# An antibody Fv against the strands of HP0420

The target is a bacterial protein annotated as hot dog fold protein HP0420 and as a methylthioribose-1-phosphate isomerase. The site lies mostly on β-strands, where lysines and glutamates mix with small hydrophobic residues.

Target sequence: MELNTHLNISTSLCGKVVKLAEGYAEVLLHTTNQMRADTQGLVHGGFVFGAADFAAMSAVNDPHVVLGSSTSKFLAPLRVSDVVLLKAKVVAEKGKKREVAVEAFVKDKLVFEGSFVTFVLDSHILGDNK

Starting Fv: VH: EVQLVESGGGLVQPGGSLRLSCAASEFTVEYRIISWVRQAPGKGLEWVSVIGRGGRTLYADSVKGRFTISRDNSKNTLYLQMNSLRAEDTGVYYCARQLLRGLGYWGQGTLVTVSS VL: DIQMTQSPSSLSASVGDRVTITCQASQDIDDKLNWYQQKPGKAPKLLIFDADLLVTGVPSRFSASGSGTDFTFTISSLQPEDIATYYCHQTLGNPWTFGQGTRLEIK

In silico complex, binder last:
């Protein structure tokens, strides 16, 4: 199965898809010094959120998927040089709406969970004529 | 696949005690929100108790002070300790793992009968 | 506690019929209501999140709607395998509470 969305995403900042199936994706994020929030090596939560969103979009895997809303819980801190495995599963739908559950793990410890409400549009959100 | 298997049900006299177990596979109980839900014979579903990721617990008023939910992370197992049992505690007891905002994964249940 | 009242308590319908079950909350619960199916001798199965969001893999003949205090669950064309008891379940406030159930039979 090929990835059909977010093909130009920064894999260094948002992670890389390492497993893809219908309604399911896994993303691997290696945290780096660019992601640190302070001198002690704490990783800014925005980077695990960004990787989680990418995993959710990849699980839907439609060229016109967009994020509408999300809820997130940051369950443990991340440090530079952590290896984060994000698992995304499409769990519900209505019409063009898809809700995706995402969990993130470091060494099998749950560090993040979120719900991502996505929409599959008929065309690119920025429009084809602009 | 996610599985939950309840055990420990049986016949017990009023005032007695029983401990139910819920063995989990394909996920770690430590990191999940898991509930006990019961169903009296021929009746509807009643939420009993929940344990959260951080170990916070909540109980239905009908069981508060008598029932204790806990988990043993080394055995990947959830427990419901039921003390001071009453006839109205009779029913099938399910453990159920939360999926988003609903109870998405259920065990098959274990029967508890409280009778003289 | 938030009370959930289902109607009807039971109903019979023929294969192919449209079936409607209602659920009423004792207070405004926004869209925080789920629907479960319980087949005889089996554990409940979650069908619908948050009033109208269908769980992946659940057949499209199932749908639901509502917000506030009044909620509706619909089977657009009843199938023999839909024989079950259906429960609504509010998730706004603790304790989470279920409706008393609606037993559905085939004529």
């Amino acid at each position: 199965m090929e990835l059909n969305t977010h093909l130009n995403i920064s894999t260094s900042l948002c992670g890389k898809v390492v497993k893809l199936a219908e309604g399911y994706a896994e993303v691997l994020l290696h945290t780096t010094n660019q992601m640190r929030a302070d001198t002690q090596g704490l990783v800014h939560g925005g980077f695990v959120f960004g990787a989680a969103d990418f995993a959710a979009m990849s699980a839907v895997n439609d060229p016109h998927v967009v994020l509408g809303s999300s809820t997130s819980k940051f369950l443990a801190p991340l440090r530079v040089s952590d290896v984060v495995l994000l698992k995304a599963k499409v769990v519900a739908e209505k019409g063009k709406k898809r809700e995706v559950a995402v969990e993130a793990f470091v060494k099998d410890k749950l560090v993040f969970e979120g719900s991502f409400v996505t929409f599959v549009l008929d065309s690119h959100i920025l429009g084809d004529n602009k | 696949e996610v599985q939950l298997v309840e055990s420990g049900g049986g016949l017990v006299q009023p005032g007695g005690s029983l401990r139910l177990s819920c063995a989990a596979s394909e996920f770690t109980v430590e990191y999940r929100i898991i509930s006990w839900v019961r169903q009296a014979p021929g009746k509807g579903l009643e939420w009993v108790s929940v344990i959260g990721r951080g170990g916070r617990t909540l109980y239905a008023d009908s069981v508060k002070g008598r029932f204790t939910i806990s988990r043993d992370n080394s055995k990947n197992t959830l427990y419901l300790q039921m003390n001071s049992l009453r006839a109205e505690d009779t029913g099938v007891y399910y453990c159920a793992r939360q999926l988003l905002r609903g109870l998405g994964y259920w065990g098959q249940g274990t029967l508890v009968t409280v009778s003289s | 506690d938030i009370q959930m009242t289902q109607s009807p308590s039971s109903l019979s319908a023929s294969v192919g019929d449209r079936v409607t079950i209602t659920c009423q909350a004792s207070q405004d619960i926004d869209d925080k209501l789920n629907w479960y199916q319980q087949k005889p001798g089996k554990a409940p199965k979650l069908l619908i999140f948050d009033a109208d969001l269908l769980v992946t893999g659940v057949p499209s003949r199932f749908s639901a709607s509502g917000s506030g205090t009044d909620f509706t669950f619909t089977i657009s064309s009843l199938q023999p395998e839909d024989i079950a008891t259906y429960y609504c379940h509010q998730t706004l406030g603790n304790p989470w509470t279920f409706g008393q159930g609606t037993r559905l039979e085939i004529k």

All structures and binding outcomes here are computed, not measured. Numbering runs sequentially along each chain, and each variant is built on and compared with the incumbent, the best design so far.

## Light CDR-L2 and the heavy loops

Does light T56S push predicted affinity up or down?

Prediction: Down, sharply. In the starting design, light T56 hydrogen-bonds to the backbone of target V90, V91 and A92 and rests against V91. The serine variant has no reliably modelled pose. Serine keeps the hydroxyl, so threonine's methyl group probably matters, for packing or for holding the loop's shape.

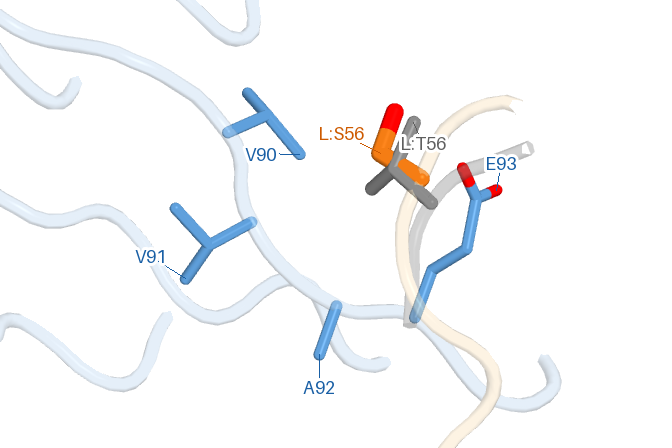
Light T56S beside target V90, V91, A92 and E93, with the old side chain gray, the new one orange and the target's residues blue. These views use one predicted model apiece and draw its polar contacts as dashes; the discussion ignores those that don't recur across predictions.

Would heavy R53P+L99N+L100P be preferred over the incumbent for engaging the target?

Prediction: No, the incumbent binds far better. Heavy R53 in CDR-H2 forms a salt bridge with target E113. In CDR-H3, both leucines cover target V91, and L100 also reaches E99 and A101. The variant cannot be placed with confidence. Lost charge, lost hydrophobic bulk and two backbone-restricting prolines could all contribute.

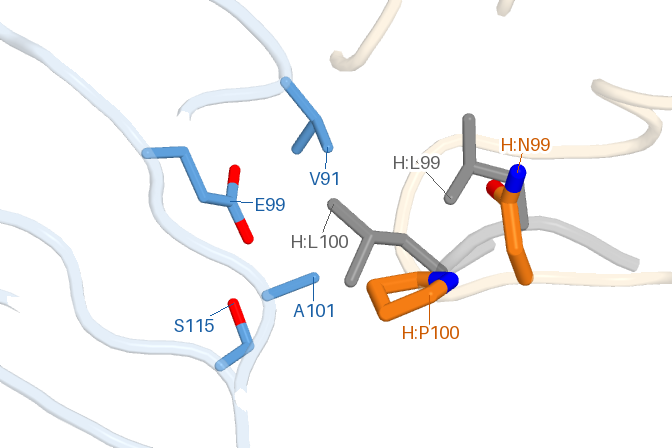
Heavy L99N and L100P, laid onto the earlier pose, with target V91, E99, A101 and S115.

Is predicted binding preserved, improved or reduced following heavy R53T + light L54T?

Prediction: Greatly reduced. Again no dependable pose emerges. Threonine cannot replace heavy R53's salt bridge, and its branching might disturb the backbone hydrogen bond between light L54 and target E93. The two effects cannot be separated.

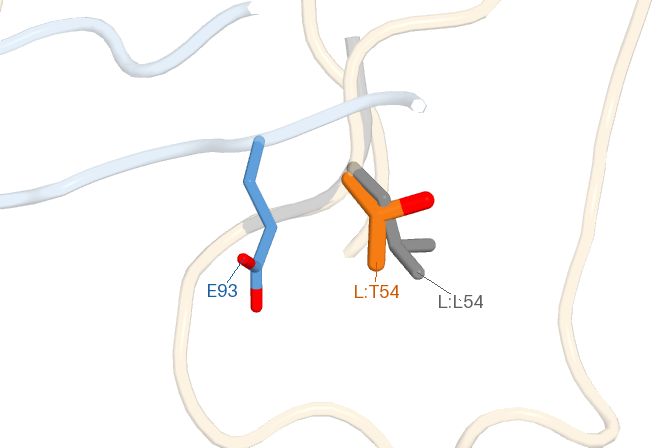
Light L54T beside target E93.

Which way does heavy Y31N + light L54R move the modelled affinity?

Prediction: Up, and this becomes the incumbent. Light R54 keeps the backbone bond to target E93 and adds a salt bridge to its carboxylate. In CDR-H1, heavy Y31 lies against target K109 and L110, whereas asparagine only grazes L75 and L110. Heavy R32 now meets target L110, and heavy R53 meets K73. Either mutation could be responsible.

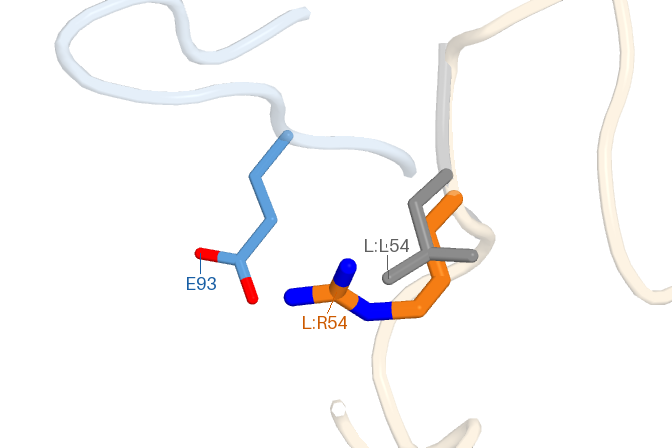
Light L54R beside target E93.

## Charges facing the target's strands

Would the model favor heavy R53I + light D52N over the incumbent?

Prediction: No, the incumbent binds better. Isoleucine still touches target K73 but gives up the salt bridge to E113. Light N52 stays against target K94 without aspartate's charge pairing. Heavy L100 also loses contact with target A101.

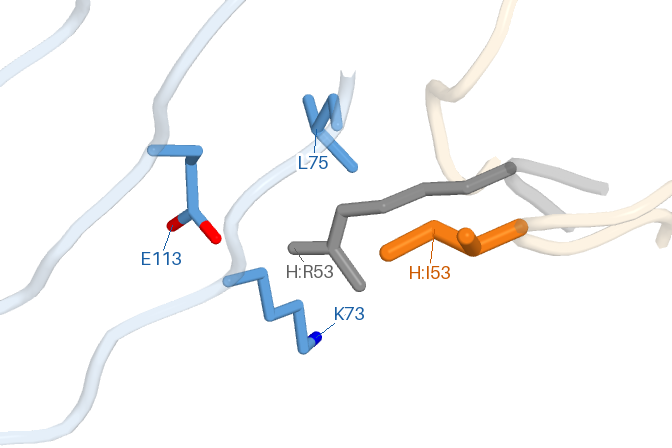
Heavy R53I with target K73, L75 and E113.

Is predicted binding preserved, improved or reduced after light D52E+R54N?

Prediction: Roughly preserved, and the incumbent stays. Light E52 touches target K94 and light N54 keeps the backbone bond to E93, but both salt bridges disappear. These two pairings therefore seem dispensable, which suggests that heavy R53 is the costlier loss in the previous variant.

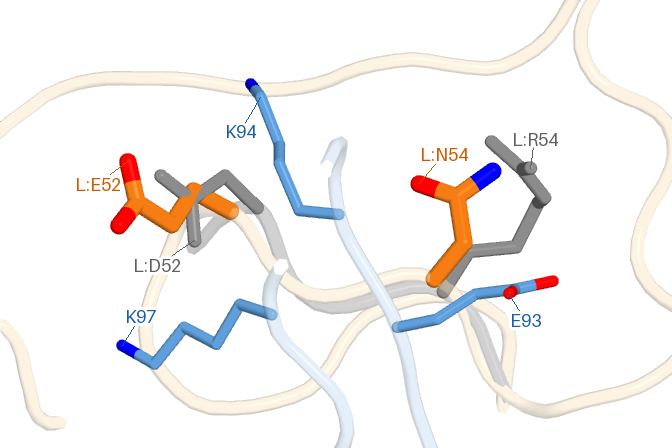
Light D52E and R54N with target E93, K94 and K97.

Does heavy N31G+R101D + light D52S raise or lower predicted affinity?

Prediction: It lowers it steeply. The modelled pose becomes unreliable. Heavy R101 in CDR-H3 pairs with target E99, so an aspartate there plausibly swaps attraction for repulsion. But glycine also removes heavy N31's faint contacts, and serine drops light D52's pairing with target K94, so the cause is not isolated.

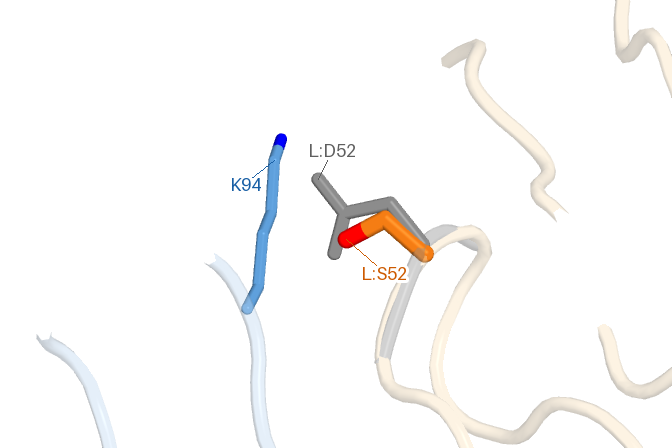
Light D52S, laid onto the earlier pose, beside target K94.

## CDR-H3 and CDR-L2 around the target's V91 strand

Would heavy G104Y be expected to engage the target better than the incumbent?

Prediction: No, the incumbent binds better. The CDR-H3 glycine has no steady target contact, and the tyrosine only brushes target K89 and V91. Heavy L99 gains contact with target A101, while light R54 loses its salt bridge. The ring may add too little here to repay the cost of accommodating it.

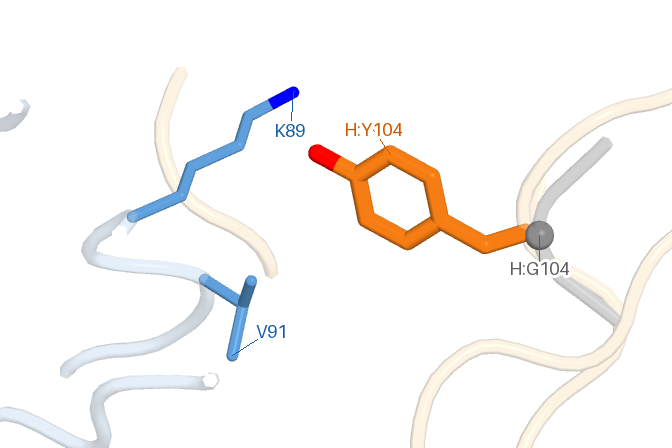
Heavy G104Y with target K89 and V91.

Is modelled binding preserved, improved or reduced with light L53M?

Prediction: Improved, and the mutation is carried forward. Leucine lies against target A92 and E93. Methionine keeps both and extends to K97. Its longer, unbranched side chain probably settles more easily along this strand surface, where even lysine offers a hydrocarbon stem to lean on.

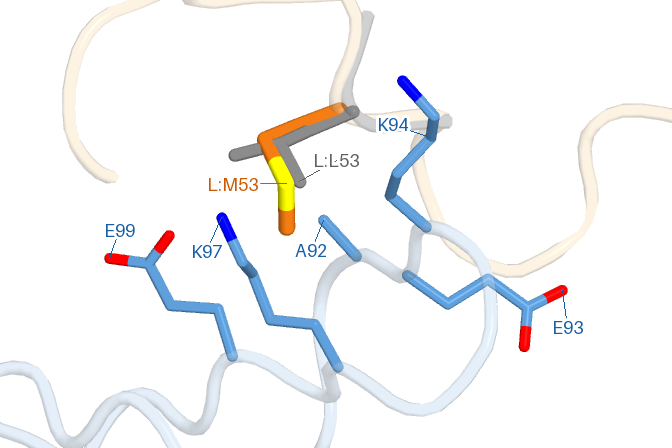
Light L53M with target A92, E93, K94, K97 and E99.

With that methionine in place, does heavy G104Y push predicted affinity up or down?

Prediction: Down. Tyrosine now makes proper contact with target V91, where glycine makes none, and no other contact is lost. The contacts do not explain the decline.

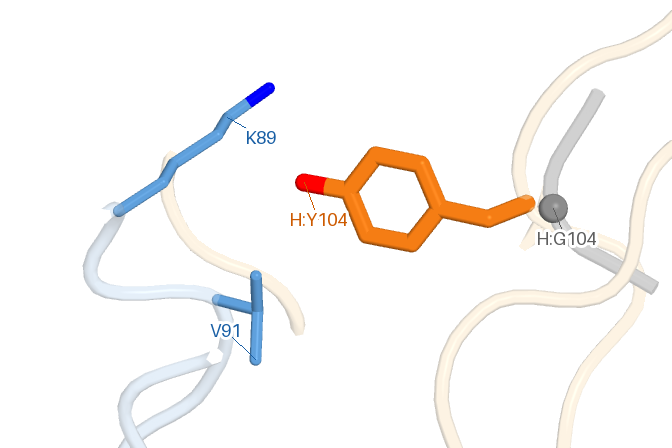
Heavy G104Y near target K89 and V91.

Would light D30S+M53L+R54L be preferred over the incumbent?

Prediction: No, the incumbent binds better. Light position 30, in CDR-L1, has no steady target contact either way. Leucine at light 53 only skims the patch that methionine holds, and leucine at light 54 keeps the backbone bond to target E93 but not the salt bridge. The looser fit at 53 agrees with the earlier single mutation, though it may not be the whole cause.

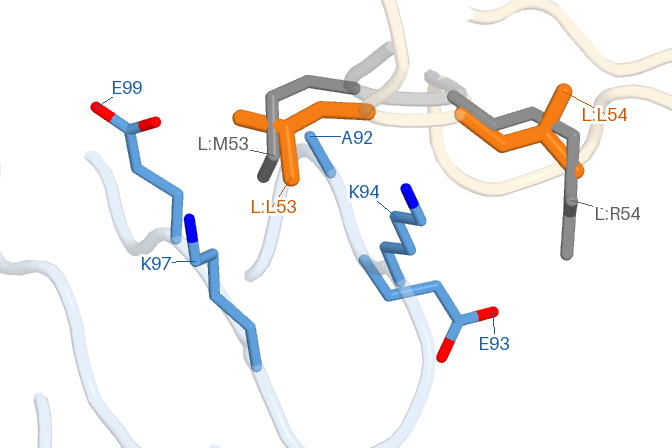
Light M53L and R54L with target A92, E93, K94, K97 and E99.

## CDR-H1 and the rim of the interface

Is predicted binding preserved, improved or reduced following heavy R32Y + light V55I?

Prediction: Improved, giving a new incumbent. Heavy R32 has a salt bridge to target E103 and touches L110. Tyrosine instead lies against E103 and hydrogen-bonds to it, while heavy N31 settles onto target L110 and bonds to the backbone of D108. Light 55 grazes target V91 and A92 both before and after.

There are costs: heavy R97 loses its own salt bridge to target E103, light T56 loses its bond to A92, and heavy R53 comes close to the like-charged K73. The closer fit of CDR-H1 may outweigh these, though neither mutation is tested alone.

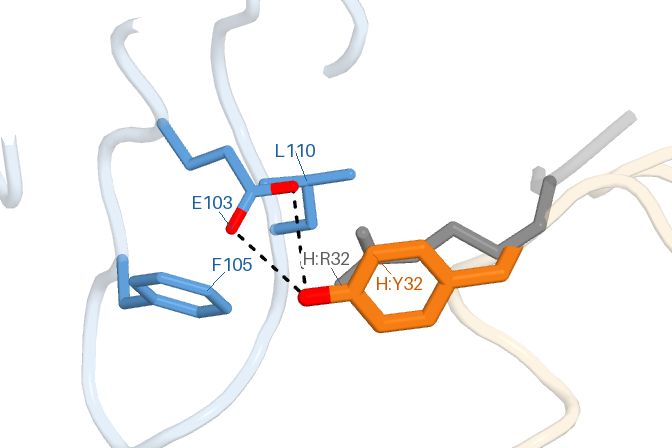
Heavy R32Y with target E103, F105 and L110.

Does heavy T28L+G104Y send the computed affinity up or down?

Prediction: Up, and both mutations are kept. Neither original residue has a steady target contact. Leucine in CDR-H1 now reaches target D108, tyrosine lies against K89 and V91, and heavy L99 gains A101. Since G104Y alone is unfavorable in earlier incumbents, either the leucine compensates for it or the altered interface suits the ring better.

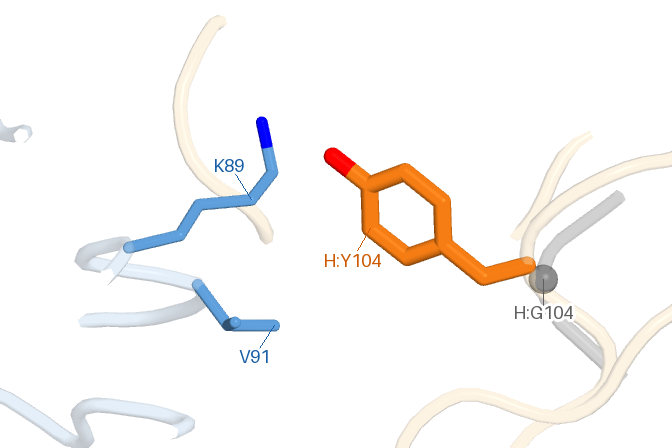
Heavy G104Y alongside target K89 and V91.

Would the model prefer heavy G54D+G102A + light L92E to the incumbent?

Prediction: Yes, it binds better and takes over. None of these positions, in CDR-H2, CDR-H3 and CDR-L3, steadily touches the target before or after. Heavy L99 loses target V91, and an unfavorable approach between light D50 and target E99 disappears. That relief, or stiffer loops after replacing two glycines, might help, but the contacts give no clear explanation.

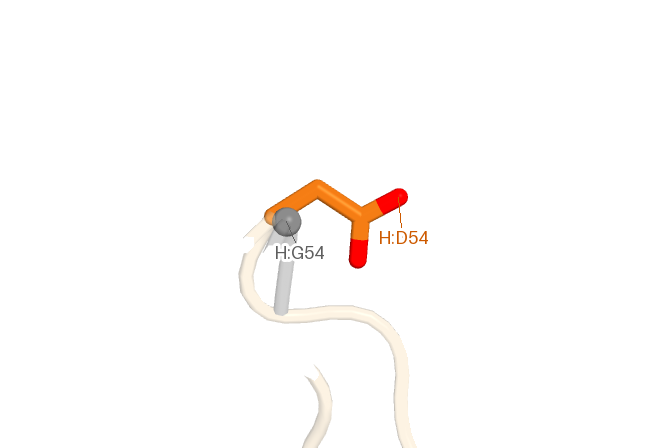
Heavy G54D, with no target residue close enough to be drawn.

## What this target wants

That last variant is the best overall, with a confidently modelled interface and far better predicted binding than the start. It carries heavy T28L+Y31N+R32Y+G54D+G102A+G104Y and light L53M+L54R+V55I+L92E.

Final Fv: VH: EVQLVESGGGLVQPGGSLRLSCAASEFLVENYIISWVRQAPGKGLEWVSVIGRDGRTLYADSVKGRFTISRDNSKNTLYLQMNSLRAEDTGVYYCARQLLRALYYWGQGTLVTVSS VL: DIQMTQSPSSLSASVGDRVTITCQASQDIDDKLNWYQQKPGKAPKLLIFDADMRITGVPSRFSASGSGTDFTFTISSLQPEDIATYYCHQTEGNPWTFGQGTRLEIK

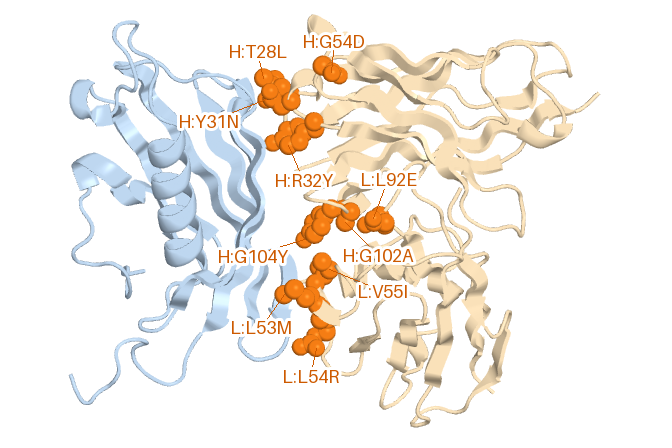
The final complex, with the target pale blue, the binder pale orange and side chains that differ from the start as orange spheres.

The predictions favor a CDR-L2 that hydrogen-bonds to the backbone of the target strand from V90 to E93. The clearest preferences, each from a single mutation, are threonine over serine at light 56 and methionine over leucine at light 53. The salt bridges from light D52 and R54 to target K94 and E93 appear optional.

On the heavy chain, the predictions favor arginine at 53 facing target E113, and leucines at 99 and 100 over target A101. In CDR-H1, they favor leucine at 28, a small polar asparagine at 31 and a hydrogen-bonding tyrosine at 32, along target D108, L110 and E103. All of these heavy preferences come from combined mutations, so they are less certain.

The predictions argue against combinations that remove heavy R53, put proline in the heavy loops or make heavy 101 acidic. Tyrosine at heavy 104 also calls for caution: it is disfavored both times it is added alone, despite making new contacts.